How does a binder get a specific grip on a surface made mostly of valine, proline and other nonpolar residues? Such a surface offers hydrocarbon to bury, but few polar side chains to fix a partner's orientation. That was the problem posed by this site on CbiG, a cobalamin (vitamin B12) biosynthesis protein from Acetobacter.

The target sequence was: MEAMPVMITVAGLGWNHSATPEQAMRVLRIAMQTYSIQKISRLAVPDFKKAEWLAELAHAFQAELVAVPKPVLIQMQPLCLTHSDIVAEATRGASSIAEACALAVAGHGRVLYGARQVQGGVTCALAKGEGL

The starting design, a helical minibinder of 85 residues, was: SNMTKEEKFKLYKELLEISLKLLEKGESIKYLISGIGITFEQAKKNGFDDLIEKHKKKLVKVLEKLKIPNKDEIIKAIDESLAAQ

Here is the predicted structure of the unmutated complex.
């Protein structure tokens, strides 16, 4: 019998200017319910965006908040379900930011649970992996 | 979209250069190293061996500057991943 690696679940977020903390809370709960996830270990966000509610959101889910550098997000694009033309854009908001954040932080064995979820101005994607 | 081989080369070169520069700042070290490894694998699939060897040498120098204690393990893991391609 071979030991299985310990897997964690990572939530990745993308948002626009209209995002509210209530939308962020709702989209995370919906994503967890959709994929039957009991625990989020990390909340992954792009390092070039800020929102004052991120720390409170991470605390509410008992998750570590992790900021992901832009070049790592670009490198995750081939694994995303939603593709943006990041090569042709100067790092403008790609629709796959939530997916790329989750994948980047999920680490070895990374895979998306499925389609992203959206509530208002907030997008959430869940990925599993061994963690980094 | 379907990128040409020339477009892939330019992209991977730029990603490696930007990632190594950010790594020298000492932020997000493990995520940048992981991303560099992924870019090396993509470059290997496209036959860009010279690009990989050049930037792997730069990675070693950056890890030495940062005094990363597991530098040898990191490079060994990268070499093993590339050999498995």
């Amino acid at each position: 019998m071979e030991a299985m690696p310990v897997m964690i679940t990572v939530a990745g977020l993308g948002w626009n200017h209209s995002a509210t903390p209530e939308q962020a809370m709702r989209v995370l709960r919906i994503a967890m319910q959709t994929y039957s996830i009991q625990k989020i270990s990390r909340l992954a966000v792009p390092d070039f965006k800020k929102a004052e509610w991120l720390a409170e959101l991470a605390h509410a889910f008992q998750a570590e908040l992790v900021a992901v550098p832009k070049p790592v997000l670009i490198q995750m694009q081939p694994l995303c379900l939603t593709h943006s033309d990041i090569v042709a854009e100067a790092t403008r908001g790609a629709s796959s930011i939530a997916e790329a954040c989750a994948l980047a932080v999920a680490g070895h064995g990374r895979v998306l649970y499925g389609a992203r979820q959206v509530q208002g101005g907030v997008t959430c994607a869940l990925a599993k992996g061994e963690g980094l | 979209s379907n990128m040409t081989k020339e477009e892939k080369f330019k992209l991977y070169k730029e990603l490696l250069e930007i990632s190594l520069k950010l790594l020298e700042k000492g932020e997000s070290i493990k995520y940048l190293i992981s991303g560099i490894g992924i870019t090396f694998e993509q470059a290997k699939k496209n036959g860009f061996d010279d690009l990989i060897e050049k930037h792997k040498k730069k990675l070693v120098k950056v890890l030495e500057k940062l005094k990363i204690p597991n530098k040898d393990e990191i490079i060994k893991a990268i070499d093993e991943s590339l050999a498995a391609q």

Every structure and every change in binding described here was computed rather than measured.

The first mutant carried L15Y, in the binder's first helix. Leu15 had no contacts to assign, because the starting design had no reliable placement on the target. The predicted verdict was a loss. The tyrosine version could not be placed either, so there was no structural explanation.

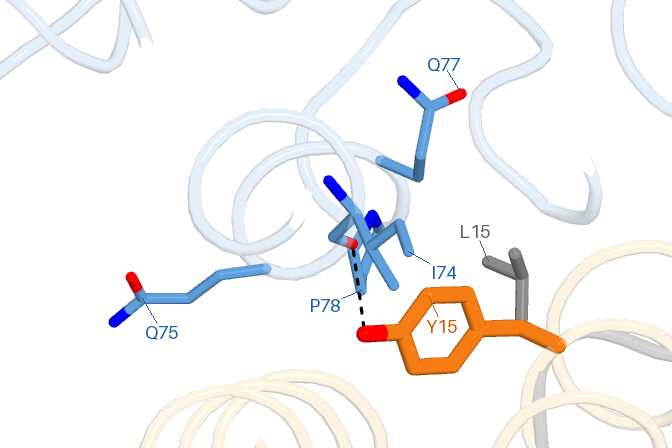
L15Y near target Ile74, Gln75 and Pro78, with the old binder laid onto the new pose, the old side chain gray, the new one orange and target residues blue. The close-ups each come from a single predicted structure, whose polar contacts are dashed; the text goes by what most predictions agree on, which may be fewer bonds.

The next mutant paired L15D with I36Y in the second helix, again replacing residues with no known partners. The prediction: a worse binder. Its position remained uncertain, and the effects of the two mutations could not be separated.

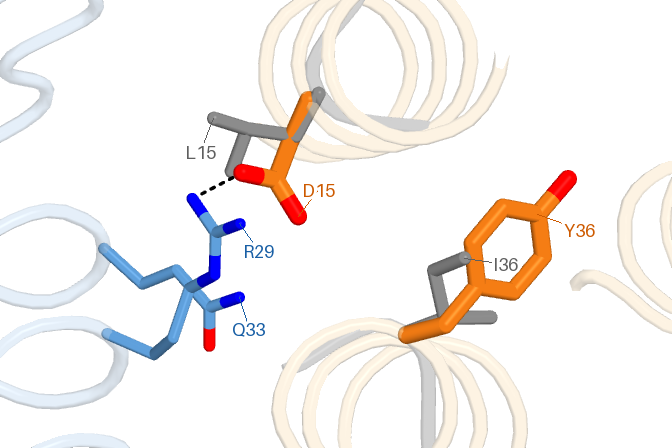
L15D and I36Y with target Arg29 and Gln33, the old binder laid onto the new pose.

K30Q removed a charge from the second helix, at a lysine whose contacts were likewise unknown. This mutant was computed to bind more weakly than the running best, still the starting design. No dependable pose emerged to say why.

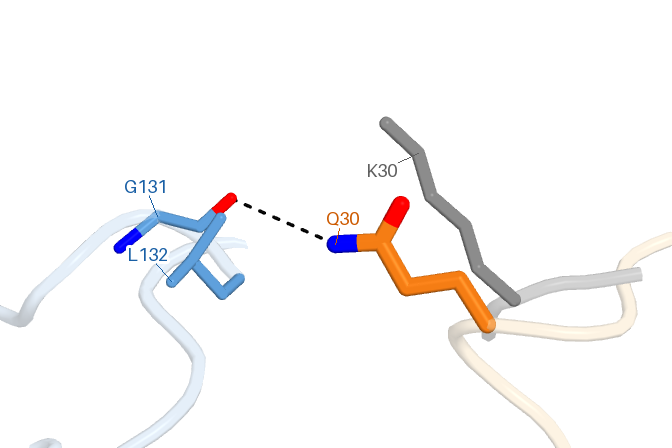
K30Q with target Gly131 and Leu132.

L11R put a long, charged side chain in the first helix, in place of another leucine without defined contacts. Given this mutation, the design was expected to far surpass the running best in binding, and it was carried forward. The binder now had a defined pose, with its Leu15 against target Pro71, Ile74 and Gln75, and its Tyr31 against target Val66, Val105 and Leu132. Yet Arg11 itself only grazed target Ile74. Perhaps removing a hydrophobic side chain at the rim made competing arrangements less attractive.

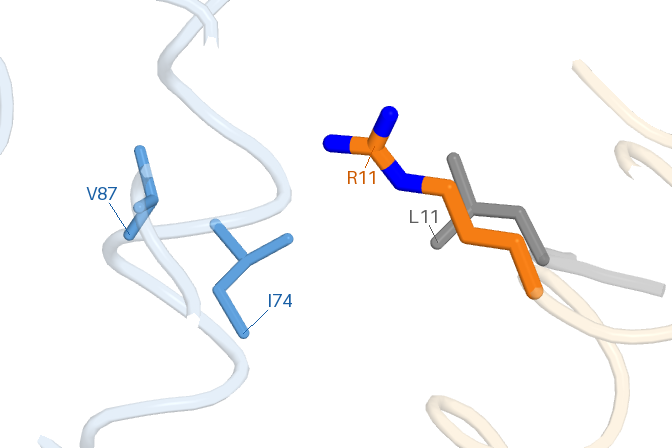
L11R with target Ile74 and Val87.

S34G removed a small side chain from the second helix, where Ser34 had brushed target Arg110 and Leu132. With glycine there, predicted binding weakened. The binder adopted a different pose, with Gly34 just reaching target Gln75. Glycine can loosen a helix and also lets surfaces approach more closely, and either effect might have encouraged the shift in this background.

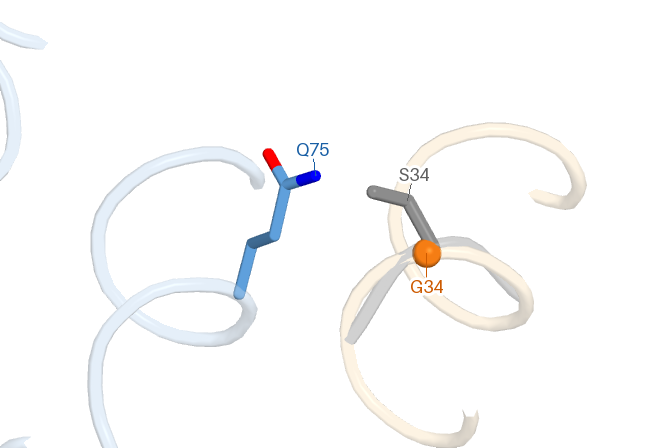
S34G with target Gln75, the old binder laid onto the new pose.

R11L restored the original leucine where arginine had grazed target Ile74, while E27K reversed the charge of a loop residue with no lasting target contact. The computed verdict on the pair was a loss. Neither new residue held a contact with the target. The result fitted the earlier preference for arginine over leucine, although Lys27 may have contributed.

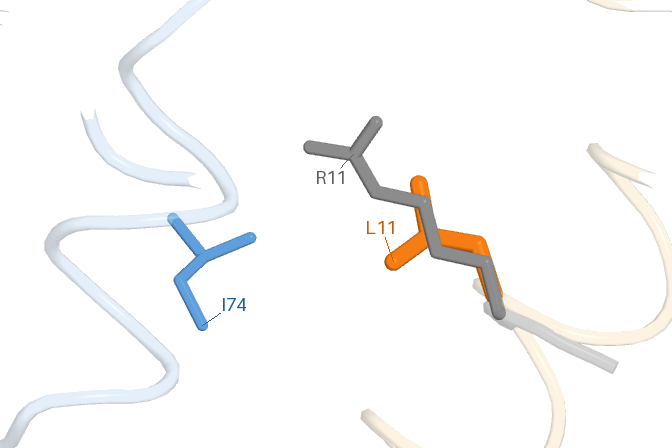
R11L with target Ile74.

S34Y placed a large aromatic ring where serine had lightly met target Arg110 and Leu132. The modelled result: a worse binder. Tyr34 lay against target Met76 and Leu132 and hydrogen-bonded to Arg110, and the binder's Tyr31 picked up target Pro69. These contacts did not explain the loss, a reminder that a busier interface need not be a better one.

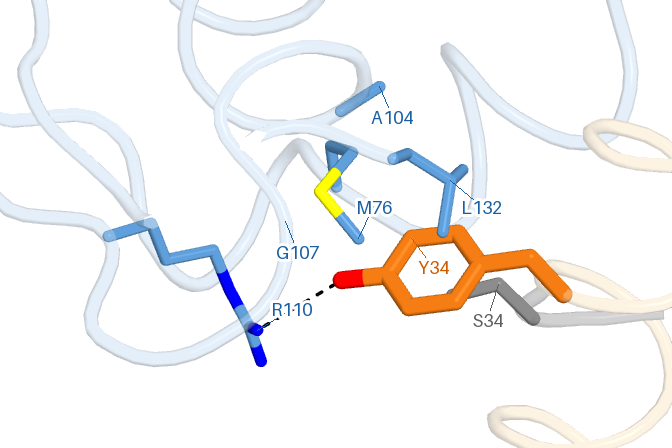
S34Y with target Met76, Arg110 and Leu132.

R11F exchanged the arginine at the edge of target Ile74 for a nonpolar ring. On evaluation, this mutant was predicted to bind far more weakly than the running best. It no longer had a reliable pose. Since arginine had made so little contact, the likelier cause was the return of hydrophobic character to this position.

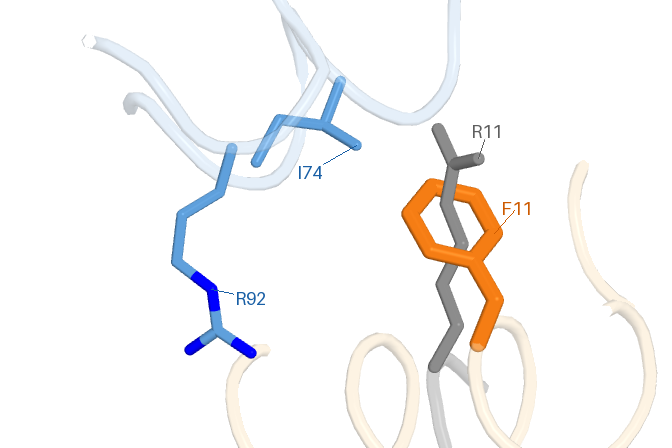
R11F with target Ile74 and Arg92.

Y31R and L32M changed neighbors in the second helix. Tyr31 had rested on target Val66, Val105 and Leu132, hydrogen-bonding to the Leu132 backbone, while Leu32 had covered target Pro69. Given both mutations, binding was expected to fall far short of the running best. The binder could not be placed with confidence. A charge beside those valines was plausibly costly, but the methionine was never examined alone.

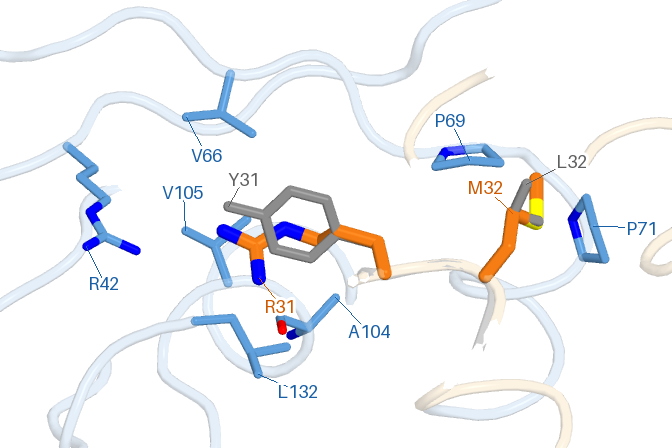
Y31R and L32M laid onto the earlier pose, with target Val66, Pro69, Val105 and Leu132.

R11M kept a long, flexible side chain where arginine had skimmed target Ile74, but removed the charge. With methionine, modelled binding weakened sharply. The defined pose disappeared as well. Leucine, phenylalanine and methionine differ in shape, so their shared hydrophobicity seemed to be the trouble.

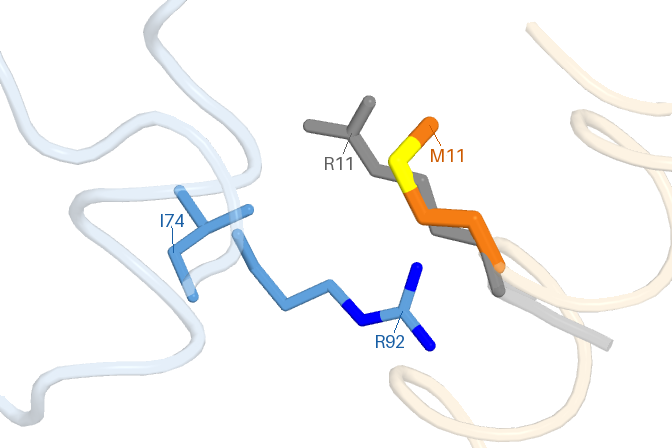
R11M with target Ile74 and Arg92.

L15M altered the first-helix leucine that had nestled among target Pro71, Ile74 and Gln75. The verdict was a large predicted loss. No trustworthy pose remained. Although this exchange is usually considered conservative, the spot may have depended on leucine's branched shape, which a more flexible, unbranched chain could not reproduce.

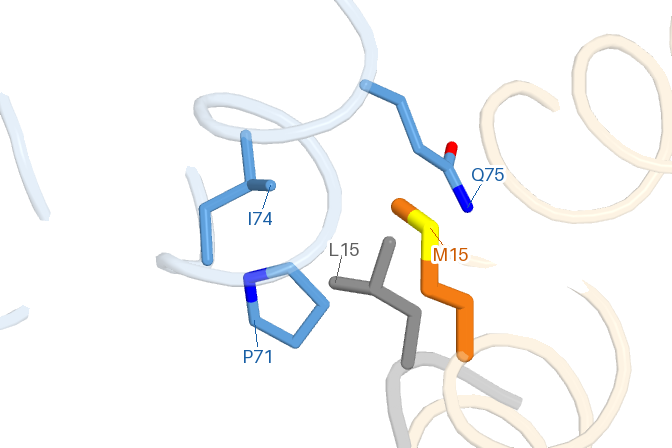
L15M with target Pro71, Ile74 and Gln75.

Y31F took the hydroxyl from the ring lying on target Val66, Val105 and Leu132, and L32R put a charge where leucine had met target Pro69. The prediction for the two together: a worse binder. The binder moved to another patch, with Phe31 against target Pro21, Glu22, Met25, Trp53 and Glu56, and Arg32 in a salt bridge with that same glutamate. The pair apparently suited the original site poorly, though neither mutation could be singled out.

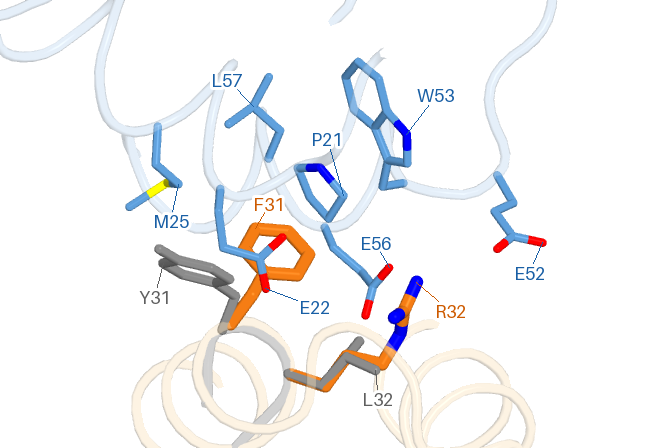
Y31F and L32R with target Pro21, Met25, Trp53 and Glu56, the old binder laid onto the new pose.

K30I came together with Y31W. Lys30 had lain against target Leu132 and hydrogen-bonded to its backbone, close to the like charge of target Arg42, while Tyr31 had covered Leu132 and the two valines. This mutant was computed to bind far more weakly than the running best. Its placement was unresolved. Tryptophan may have been too bulky, or the beta-branched isoleucine a poor substitute for lysine in a helix.

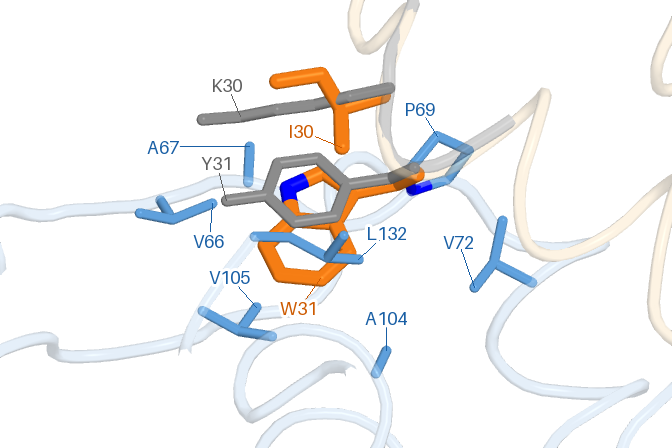
K30I and Y31W laid onto the earlier pose, with target Val66, Val105 and Leu132.

The next mutant combined I18E, at a first-helix isoleucine resting on target Pro71, with S34G, at the serine brushing target Arg110 and Leu132. Given this pair, the design was expected to bind far better than the running best, and both mutations were kept. Glu18 still leaned on Pro71, and Gly34 lightly touched target Met76 and Arg110. The binder's Leu32 and Gln42 gained target Val72 and Pro78, respectively, while its Lys30 lost the hydrogen bond to Leu132 and its Tyr31 slipped off that residue.

Because S34G alone had been unfavorable, Glu18 made the difference, at least alongside glycine. Its methylene groups could plausibly cover the proline while its carboxylate faced water.

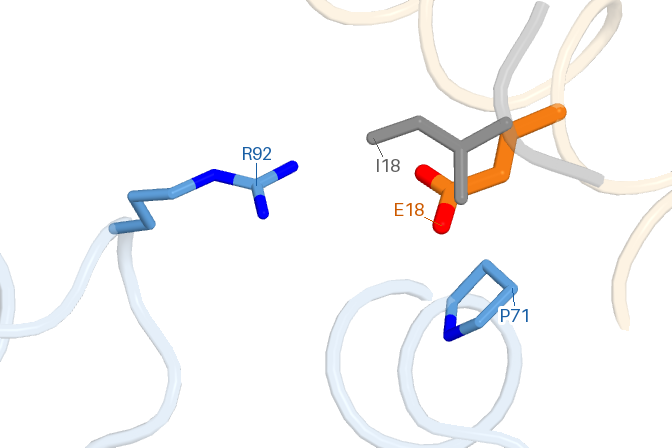
I18E with target Pro71 and Arg92.

R11L and E18L made two charged positions nonpolar. Arg11 had been skirting target Ile74 and Gly93, and Glu18 had been touching target Pro71. With the two leucines, predicted binding weakened greatly. Leu18 retained the proline contact, while Leu11 found no consistent partner. This suggested again that polarity along the first helix mattered, although each mutation's share was unknown.

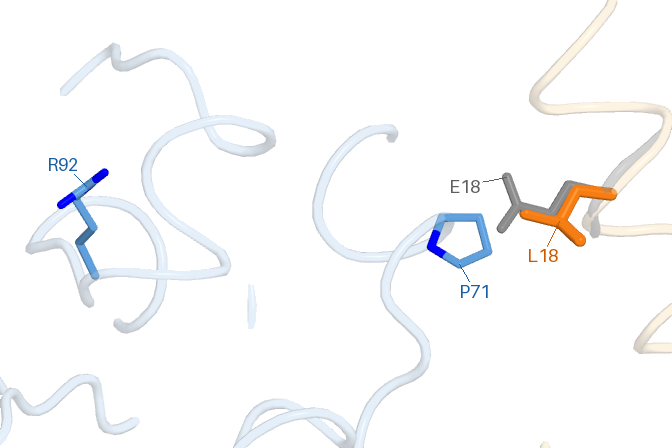
E18L with target Pro71 and Arg92.

Y31S shrank the tyrosine, which in the running best lay on target Val66 and Val105 and hydrogen-bonded to target Arg42. The computed verdict was a large loss. Ser31 touched target Val68 and Val72 instead, and the binder's Lys30 and Ile38 gained contacts with target Arg42 and Leu79, respectively. A small polar side chain was probably a poor cover for this valine-rich surface.

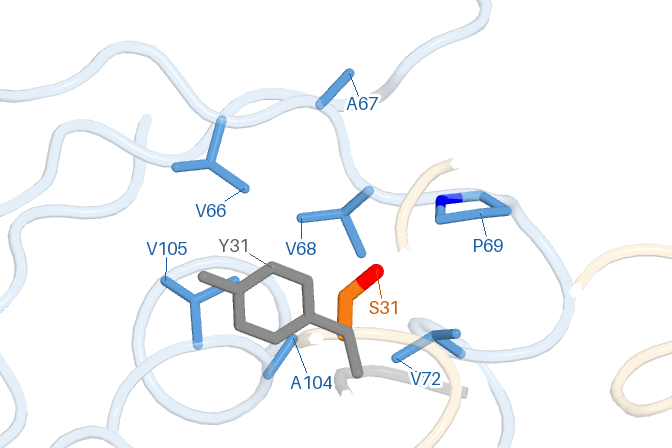
Y31S with target Val66, Val68, Val72 and Val105.

R11E reversed the charge at the fringe of target Ile74 and Gly93. Alongside it, K30R replaced a lysine that lay on target Leu132, near Arg42, and now hydrogen-bonded to the backbone of target Gly131. The prediction: essentially no change in binding, so neither mutation was kept. Arg30 reproduced the lysine's contacts, and Glu11 made no persistent ones. Unless the two effects cancelled, position 11 seemed to need polarity more than a positive charge.

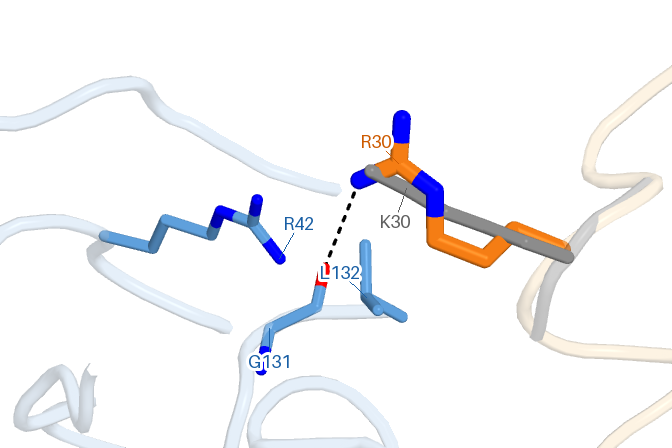
K30R with target Arg42, Gly131 and Leu132.

R11K preserved the charge beside target Ile74 and Gly93, while Y31V removed the ring that had met target Val66, Val105 and Arg42. This mutant was predicted to bind more strongly than the running best, and took its place. Lys11 just reached Ile74, and Val31 settled against target Val72, which the binder's Leu32 released. The binder's Lys30 was also no longer close to Arg42. A compact nonpolar contact, which serine could not equally supply, and less charge repulsion may both have helped, but the valine's effect was not isolated from that of Lys11.

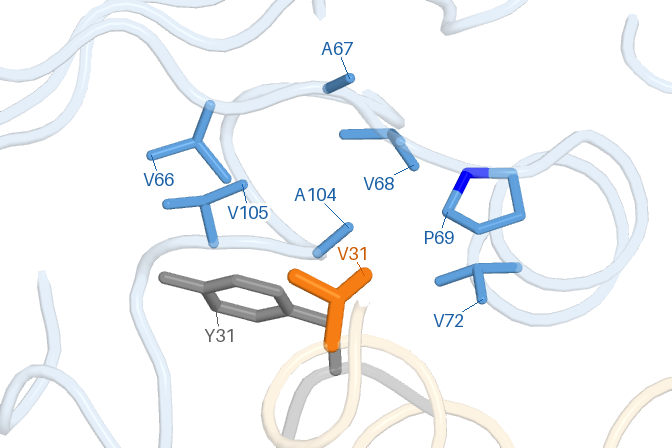
Y31V with target Val66, Val68, Val72 and Val105.

L15V shortened the leucine among target Pro71, Ile74 and Gln75, and L32R replaced the leucine on target Pro69. Given these mutations, the design was expected to fall far below the running best in binding. It had no credible pose. Valine may have lacked the necessary reach, and arginine may have been a poor partner for proline, but either could have accounted for the result.

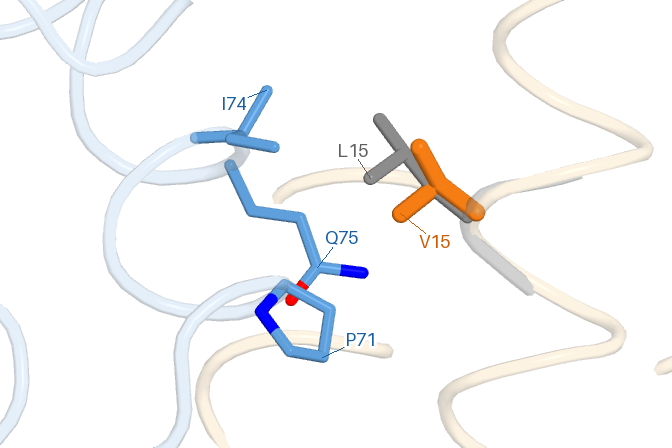
L15V laid onto the earlier pose, with target Pro71, Ile74 and Gln75.

The best design overall was therefore the one that had acquired R11K and Y31V. It differed from the start by L11K, I18E, Y31V and S34G, had a confidently modelled interface, and was predicted to bind far better.

Its sequence was: SNMTKEEKFKKYKELLEESLKLLEKGESIKVLIGGIGITFEQAKKNGFDDLIEKHKKKLVKVLEKLKIPNKDEIIKAIDESLAAQ

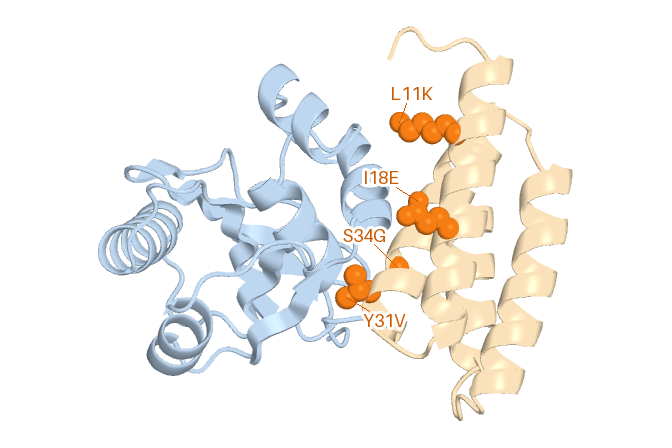
The whole final complex, with the target pale blue, the binder pale orange and the side chains that differ from the start as orange spheres.

So what did this target want from a binder? The predictions favored two helices laid over the target's stretch from Pro69 to Pro78. From the first helix, Leu15 met target Pro71, Ile74 and Gln75, with Glu18 and Leu22 also covering Pro71. The binder's loop residue Ser28 joined Leu32 on target Pro69. Along the second helix, Lys30 met target Leu132, Val31 met Val72, Ile38 met Met76, and Gln42 met Pro78. Target Gln75 supplied the polar anchor, hydrogen-bonding to the binder's Ser19, Thr39 and Gly35 backbone, although no mutation tested those positions.

For the binder's side chains, the predictions favored leucine at 15 and, on evidence from paired mutations only, leucine at 32, a compact nonpolar residue at 31, and lysine or arginine at 30. They favored a charged residue at 11 and glutamate at 18, with glycine at 34 succeeding only in that glutamate's company. They disfavored hydrophobic residues at 11, serine at 31, tyrosine at 34 and even a conservative replacement of Leu15. Overall, they favored closely fitted nonpolar contacts in the middle of the interface and a polar rim around them.